# Substitutions in a helical minibinder against ribosome-recycling factor

This site on ribosome-recycling factor from *Syntrophomonas wolfei* mixes acidic side chains with a few basic and hydrophobic ones. A binder must cover the nonpolar patches while accommodating charged groups that are costly to remove from water.

Target sequence: MIKDILSDTEERMKKTIEHLRKDLASLRAGRANPAMLEKIMVDYYGQPTPINQLANITVPEARLLVIQPWDKTIIASIEKAIMKSDLGINPSNDGNVIRLVIPQLTEERRKELVKVLRKRAEEARVAVRNIRRDSNELLKSGEKEKLISEDDNKKGMDDIQKETDRHIKEIDSILQGKEKEIMEV

Starting binder, 67 residues with two helices: QTAAELRHMIRALERMLRRLERAARHGGDPGISSLIASLASIIRRLRRRLRRAMRDDDDDDDDRRRR

Predicted complex (target, then binder):
Amino acid sequence: MIKDILSDTEERMKKTIEHLRKDLASLRAGRANPAMLEKIMVDYYGQPTPINQLANITVPEARLLVIQPWDKTIIASIEKAIMKSDLGINPSNDGNVIRLVIPQLTEERRKELVKVLRKRAEEARVAVRNIRRDSNELLKSGEKEKLISEDDNKKGMDDIQKETDRHIKEIDSILQGKEKEIMEV
Amino acid sequence: QTAAELRHMIRALERMLRRLERAARHGGDPGISSLIASLASIIRRLRRRLRRAMRDDDDDDDDRRRR
Repeated sequence: MIKDILSDTEERMKKTIEHLRKDLASLRAGRANPAMLEKIMVDYYGQPTPINQLANITVPEARLLVIQPWDKTIIASIEKAIMKSDLGINPSNDGNVIRLVIPQLTEERRKELVKVLRKRAEEARVAVRNIRRDSNELLKSGEKEKLISEDDNKKGMDDIQKETDRHIKEIDSILQGKEKEIMEV
Repeated sequence: QTAAELRHMIRALERMLRRLERAARHGGDPGISSLIASLASIIRRLRRRLRRAMRDDDDDDDDRRRR
């Protein structure tokens, strides 16, 4: 029973960390990334088709996406799909490739992103602490039902606290790394 | 852990789960949903261990005659 509660605790805290990493990865403002285009669909011979199936997407510079279609006749269709999207970037083309210039972050936008990062990290810390609370409640209930001893309950709560502290430190590390990334652009 | 011990733990935890599900229906504490999900996950882990313990008990029947 104790091992099962501890395994559930660790699994749920790991999922919280994975969710945070995905949330922060979606905040890629200020840098070009091919993933920015993955939701944009282009009408290709009557079928909605992702840009990455129709073109080679490269990032030659930190704030530049280059889209090189396999078939140059669809350049206009790709540009139109980008303009219709919520990306908010005007494409340009030279008849061969499409270029997207990612706007440089203003100081105001940078501060806004840092606020979002800190909010997401705090939500993750709260989630980790809520998992600790749930696991401690299960340990207390297990002792009350005499499924575990008082000594096992005390040791289990200590182990859950250690997992909590470890995952909180990981959240802090993730936040610090992402803040540094944003400050460098 | 024996199959009998695992069955006892599972039954106790299933009673707790039913009590929590009733409490969630009558007075929506937001924390109860996560506790229900955690408890269901632990019961699933214990049921998997029970199935393994039942296989091991079948394999050990000949050894019990020697004890």

All structures and outcomes here reflect a computational model's picture of the interface, and none is a laboratory measurement. Each trial makes one substitution in the incumbent, the best design so far, and only improvements are carried forward.

## Trial 1: S to H at position 34

Binder S34, in helix 2, makes a hydrogen bond to target D134 and a backbone hydrogen bond with target R12. Histidine is predicted to impair binding. The variant cannot be placed reliably on the target, possibly because the ring needs more room than serine.

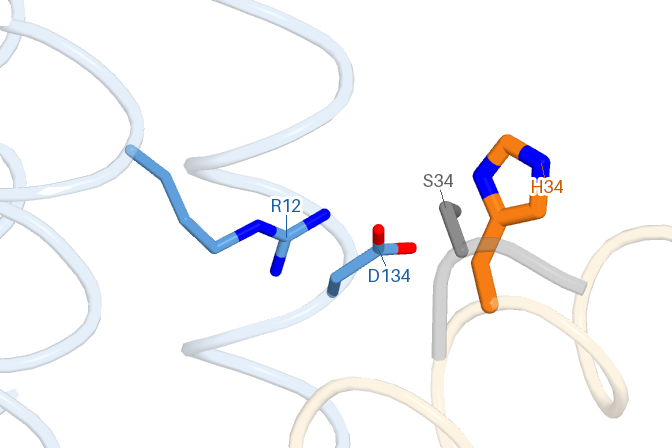
S to H at position 34, with the old side chain gray, the new one orange, and target R12 and D134 blue. Dashes in these pictures mark polar contacts in a single prediction; the text goes by what most predictions agree on, which may be fewer bonds.

## Trial 2: M to Q at position 9

Binder M9, in helix 1, grazes target M1 and L147. The substitution is predicted to improve binding, and Q9 enters the incumbent. Glutamine makes the same marginal contacts, so they do not explain the gain.

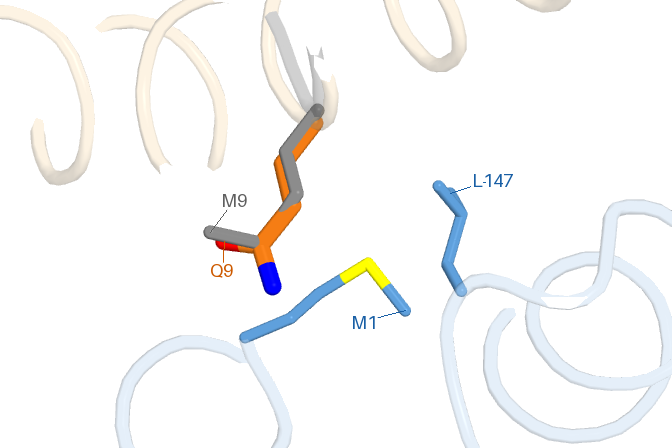
M to Q at position 9, beside target M1 and L147.

## Trial 3: M to V at position 16

Binder M16, in helix 1, rests against target S141 and E145. Predicted binding improves with valine, which is kept. V16 touches the same residues, while binder L13 gains contact with target L147, and a backbone hydrogen bond from binder A37 to target R12 replaces the bond from binder S38. The shorter side chain may let the helices settle differently.

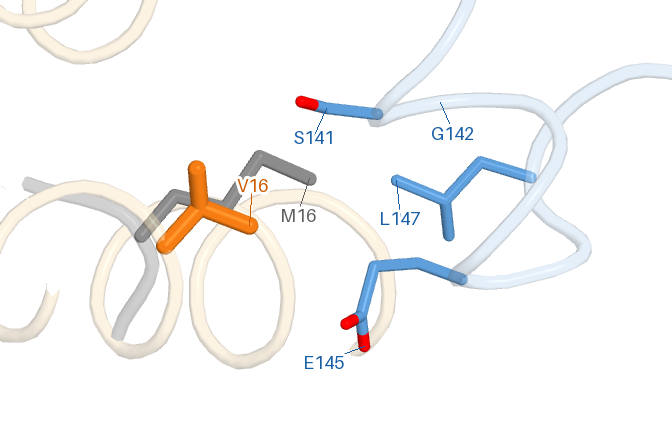
M to V at position 16, with target S141, G142, E145 and L147.

## Trial 4: L to E at position 35

Binder L35, in helix 2, lies across target D134, E137 and L138. Glutamate is predicted to impair binding. It retains contact only with target E137, whose negative charge sits close to its own, so repulsion and lost hydrophobic packing probably both contribute.

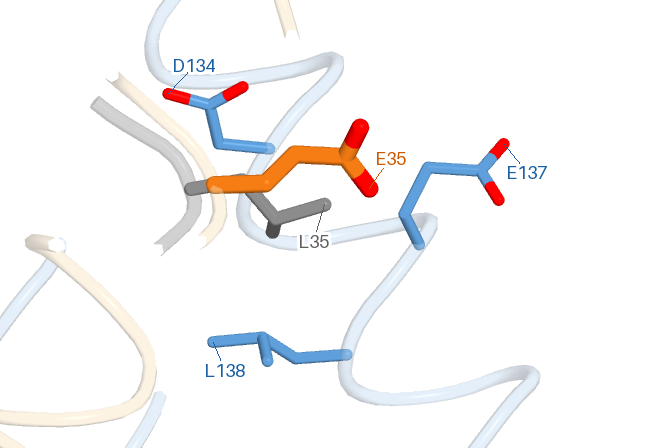
L to E at position 35, with target D134, E137 and L138.

## Trial 5: R to Q at position 45

Binder R45, in helix 2, leans on target D4 and forms a salt bridge with target E11. The change impairs predicted binding. Glutamine only brushes target D4 and S7, and loss of the charge pair is the likely cost.

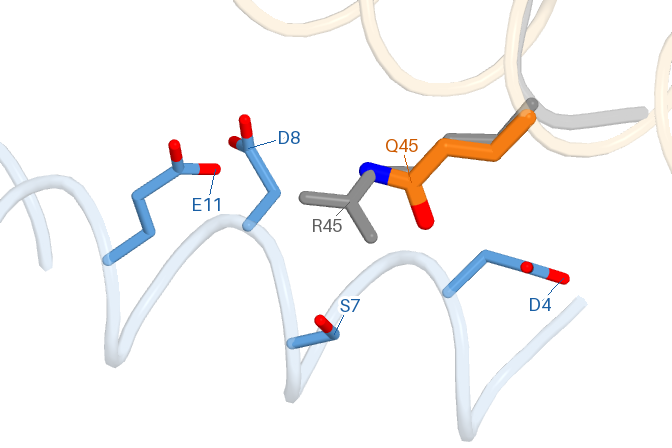
R to Q at position 45, with target D4, S7, D8 and E11.

## Trial 6: S to E at position 38

Binder S38, in helix 2, hydrogen bonds to target D8. Glutamate is predicted to impair binding severely. No dependable bound arrangement emerges, plausibly because a larger, negative side chain would crowd and repel that aspartate.

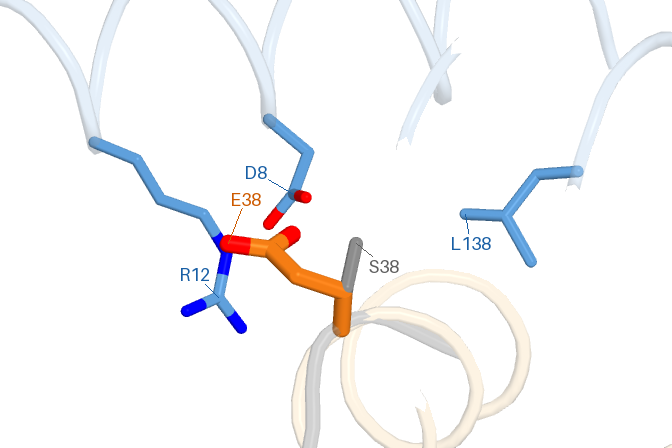
S to E at position 38, overlaid on the incumbent's pose with target D8, R12 and L138.

## Trial 7: R to I at position 19

Binder R19, in helix 1, forms a salt bridge with target E145. With isoleucine, predicted binding is greatly impaired. I19 makes no lasting contact, suggesting that this position depends on arginine's reach and charge.

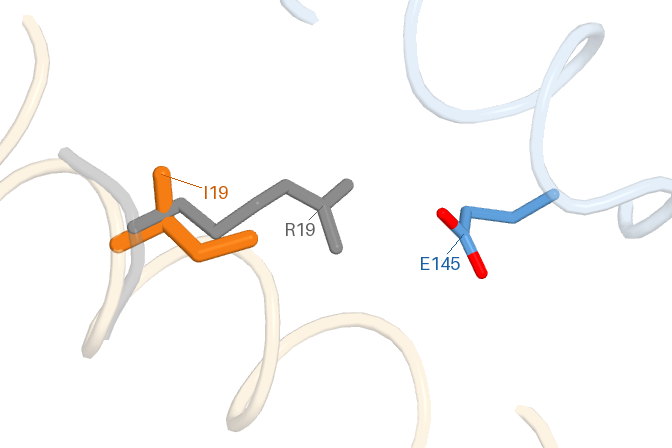
R to I at position 19, with target E145.

## Trial 8: S to G at position 41

Binder S41, in helix 2, hydrogen bonds to target D8. Glycine leaves predicted binding essentially unchanged, so serine stays. The bond disappears, binder I42 loses contact with target D4, and target R12 switches from binder A37 back to S38. The serine's hydrogen bond appears dispensable.

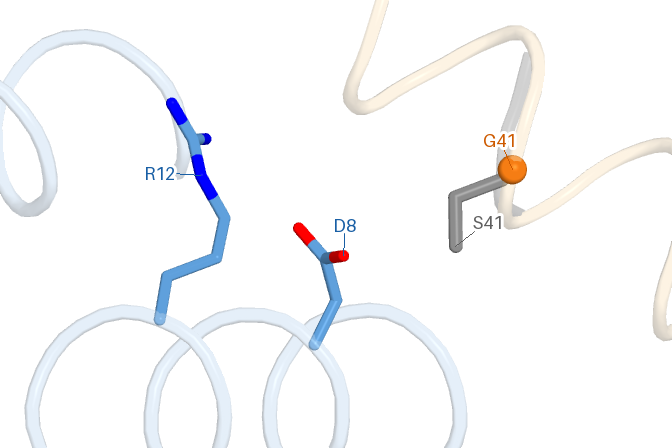
S to G at position 41, with target D8 and R12.

## Trial 9: D to G at position 59

Binder D59 lies in the acidic stretch late in helix 2, clear of the target. The substitution is predicted to be neutral and is not kept. Glycine also makes no contact, which probably explains the indifference.

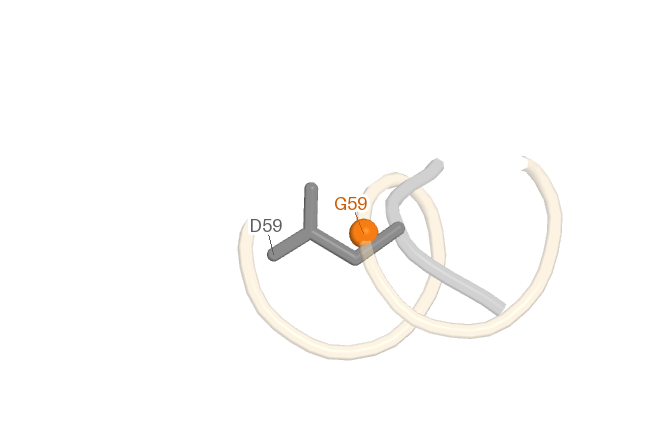
D to G at position 59, with no target residue near enough to draw.

## Trial 10: R to K at position 49

Binder R49, in helix 2, forms a salt bridge with target D4. Predicted binding is about the same with lysine, and arginine remains. K49 preserves the bridge, while target R12 again trades binder A37 for S38. Either positive side chain seems adequate.

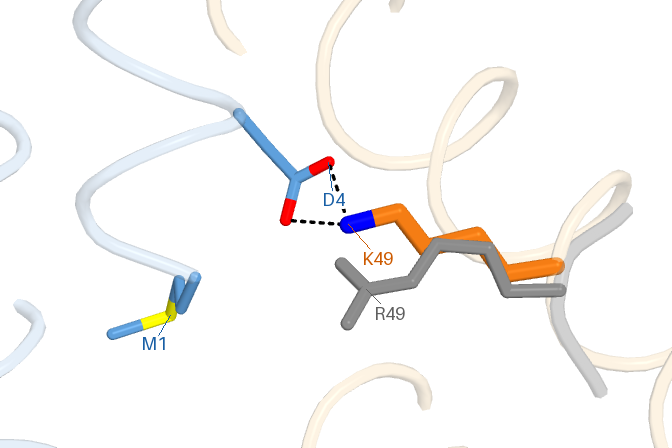
R to K at position 49, with target M1 and D4.

## Trial 11: L to I at position 46

Binder L46, in helix 2, only skims target D4. Isoleucine is predicted to improve binding and joins the incumbent. It sits more fully against that aspartate. Because the two side chains are isomers, the gain probably comes from shape.

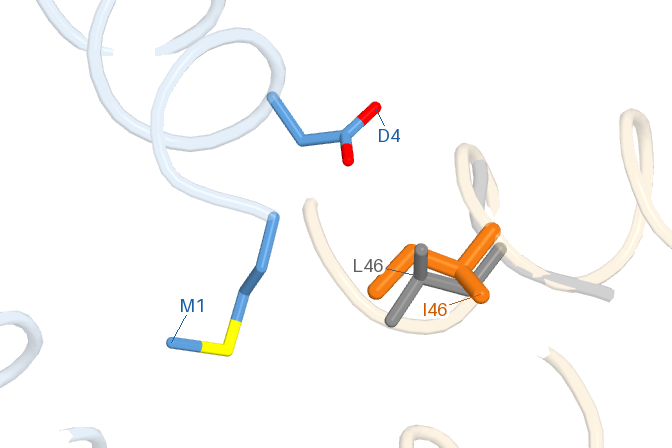
L to I at position 46, with target M1 and D4.

## Trial 12: I to V at position 42

Binder I42, in helix 2, nestles among target D4, I5 and D8. Valine improves predicted binding and is carried forward. It keeps those partners, and binder I46 now also reaches target M1. Removing a carbon may let this part of the helix approach more closely.

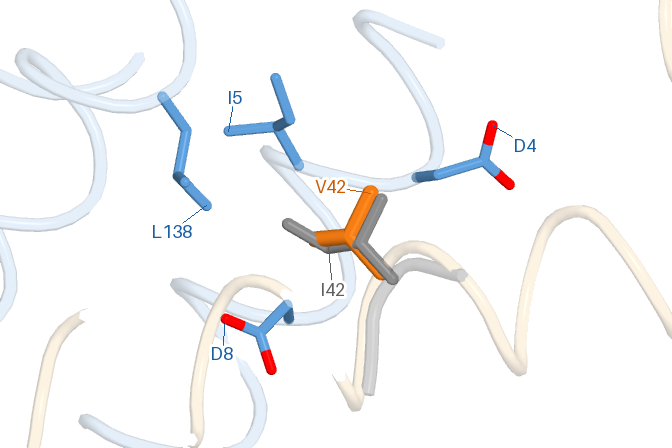
I to V at position 42, with target D4, I5, D8 and L138.

## Trial 13: S to A at position 38

Binder S38 still hydrogen bonds to target D8. Alanine has no clear effect on predicted binding and is not adopted. It lightly touches target D8, R12, D134 and L138, while binder V16 loses contact with target S141. Taken with the glutamate trial, this suggests that small size or lack of negative charge matters more than the hydroxyl.

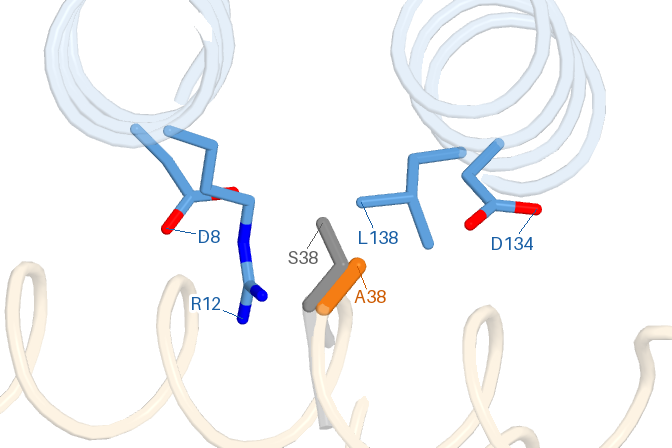
S to A at position 38, with target D8, R12, D134 and L138.

## Trial 14: R to I at position 49

Binder R49 pairs with target D4 in the incumbent. Isoleucine is predicted to impair binding sharply, and the variant's placement becomes uncertain. Since lysine is tolerated, the position probably needs a long, positive side chain.

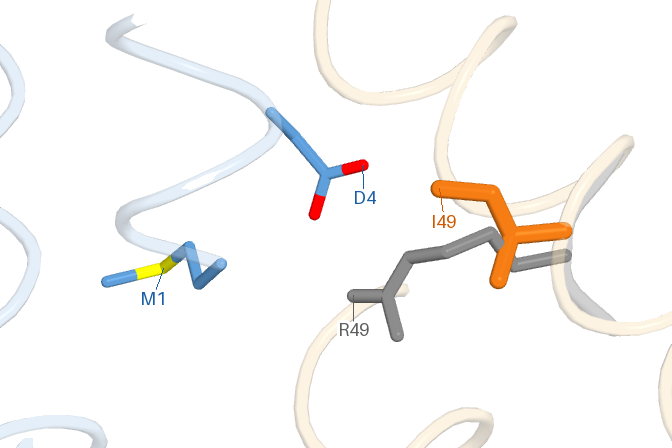
R to I at position 49, overlaid on the incumbent's pose with target M1 and D4.

## Trial 15: E to Q at position 14

Binder E14, in helix 1, has no persistent partner on the target. Predicted binding holds level, and the incumbent stands. Glutamine finds no partner either, so the charge here seems unimportant to the interface.

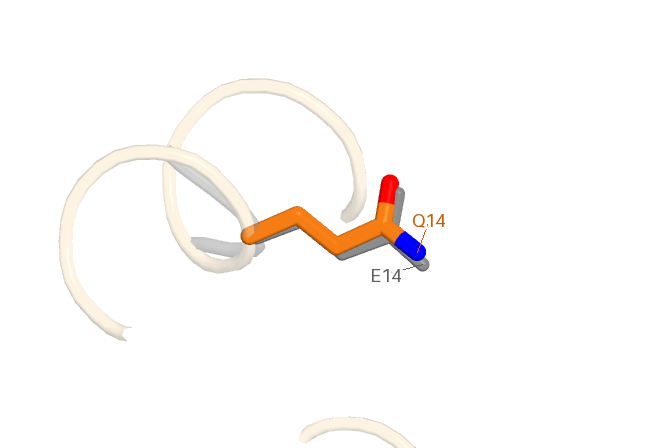
E to Q at position 14, with no target residue close enough to show.

## Trial 16: D to E at position 63

Binder D63, near the end of helix 2, lies away from the target. No appreciable change in binding is predicted, and aspartate stays. Glutamate keeps the charge and is presumably just as remote.

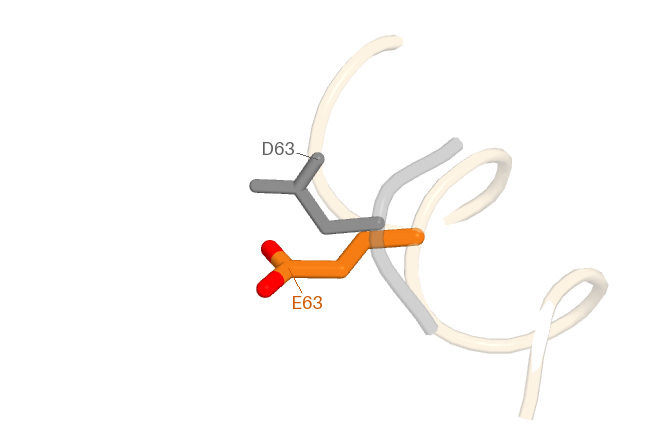
D to E at position 63, with no target residue in drawing range.

## Trial 17: R to K at position 47

Binder R47, in helix 2, does not consistently touch the target. Lysine is predicted to bind comparably and is not retained. It too stays out of the interface, and the contact lost between binder V16 and target S141 has no evident cost.

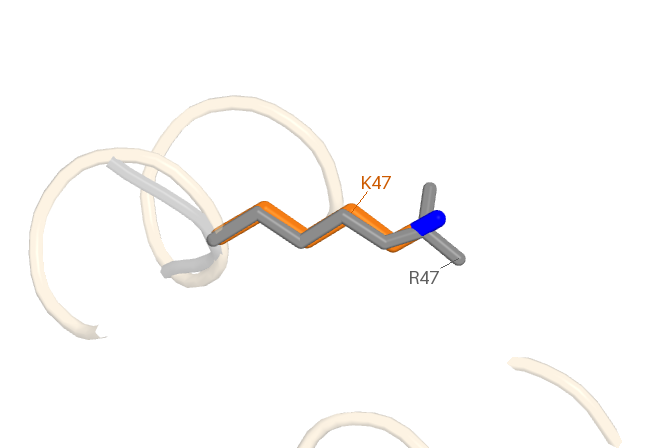
R to K at position 47, with no target residue near enough to appear.

## Trial 18: L to Q at position 13

Binder L13, in helix 1, presses against target M1 and L147. Glutamine is predicted to impair binding greatly. No trustworthy complex is obtained, but a polar amide is probably a poor substitute for leucine against these nonpolar side chains.

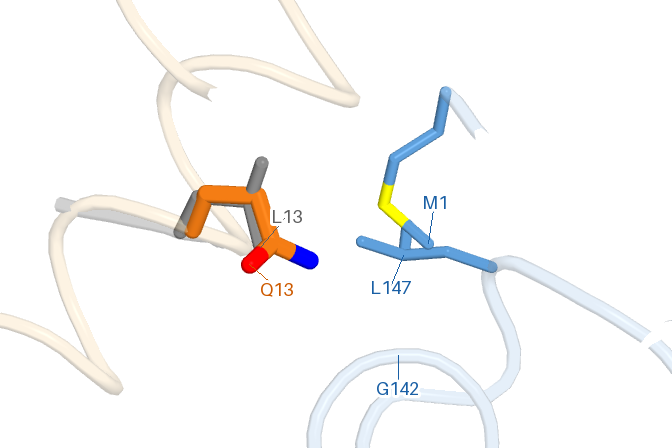
L to Q at position 13, overlaid on the incumbent's pose with target M1, G142 and L147.

## The final design

The best design combines M to Q at position 9, M to V at position 16, I to V at position 42 and L to I at position 46. It is predicted to bind far better than the start, and its interface is modelled with confidence.

Final sequence: QTAAELRHQIRALERVLRRLERAARHGGDPGISSLIASLASVIRRIRRRLRRAMRDDDDDDDDRRRR

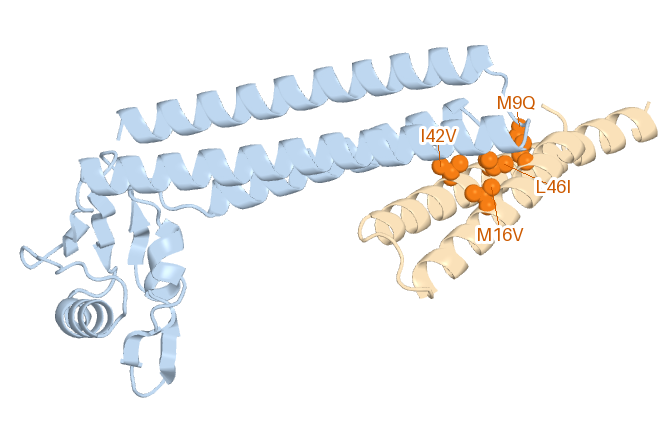
The final complex, with the target pale blue, the binder pale orange and side chains that differ from the start as orange spheres.

## What this target wants from a binder

The predictions favor hydrophobic packing flanked by long, positive side chains. Binder L13 covers target M1 and L147, and binder L35 and L39 meet target L138, although position 39 is untested. Salt bridges join binder R19 to target E145, binder R45 to target E11, and arginine or lysine at binder position 49 to target D4. Beta-branched residues are preferred at binder positions 16 and 46, valine over isoleucine at 42, and glutamine over methionine at 9. Small residues suit binder positions 34 and 38.

The predictions disfavor glutamate facing the target's acids from binder positions 35 and 38, histidine at 34, polar glutamine at 13, and loss of the positive side chain at 19, 45 or 49.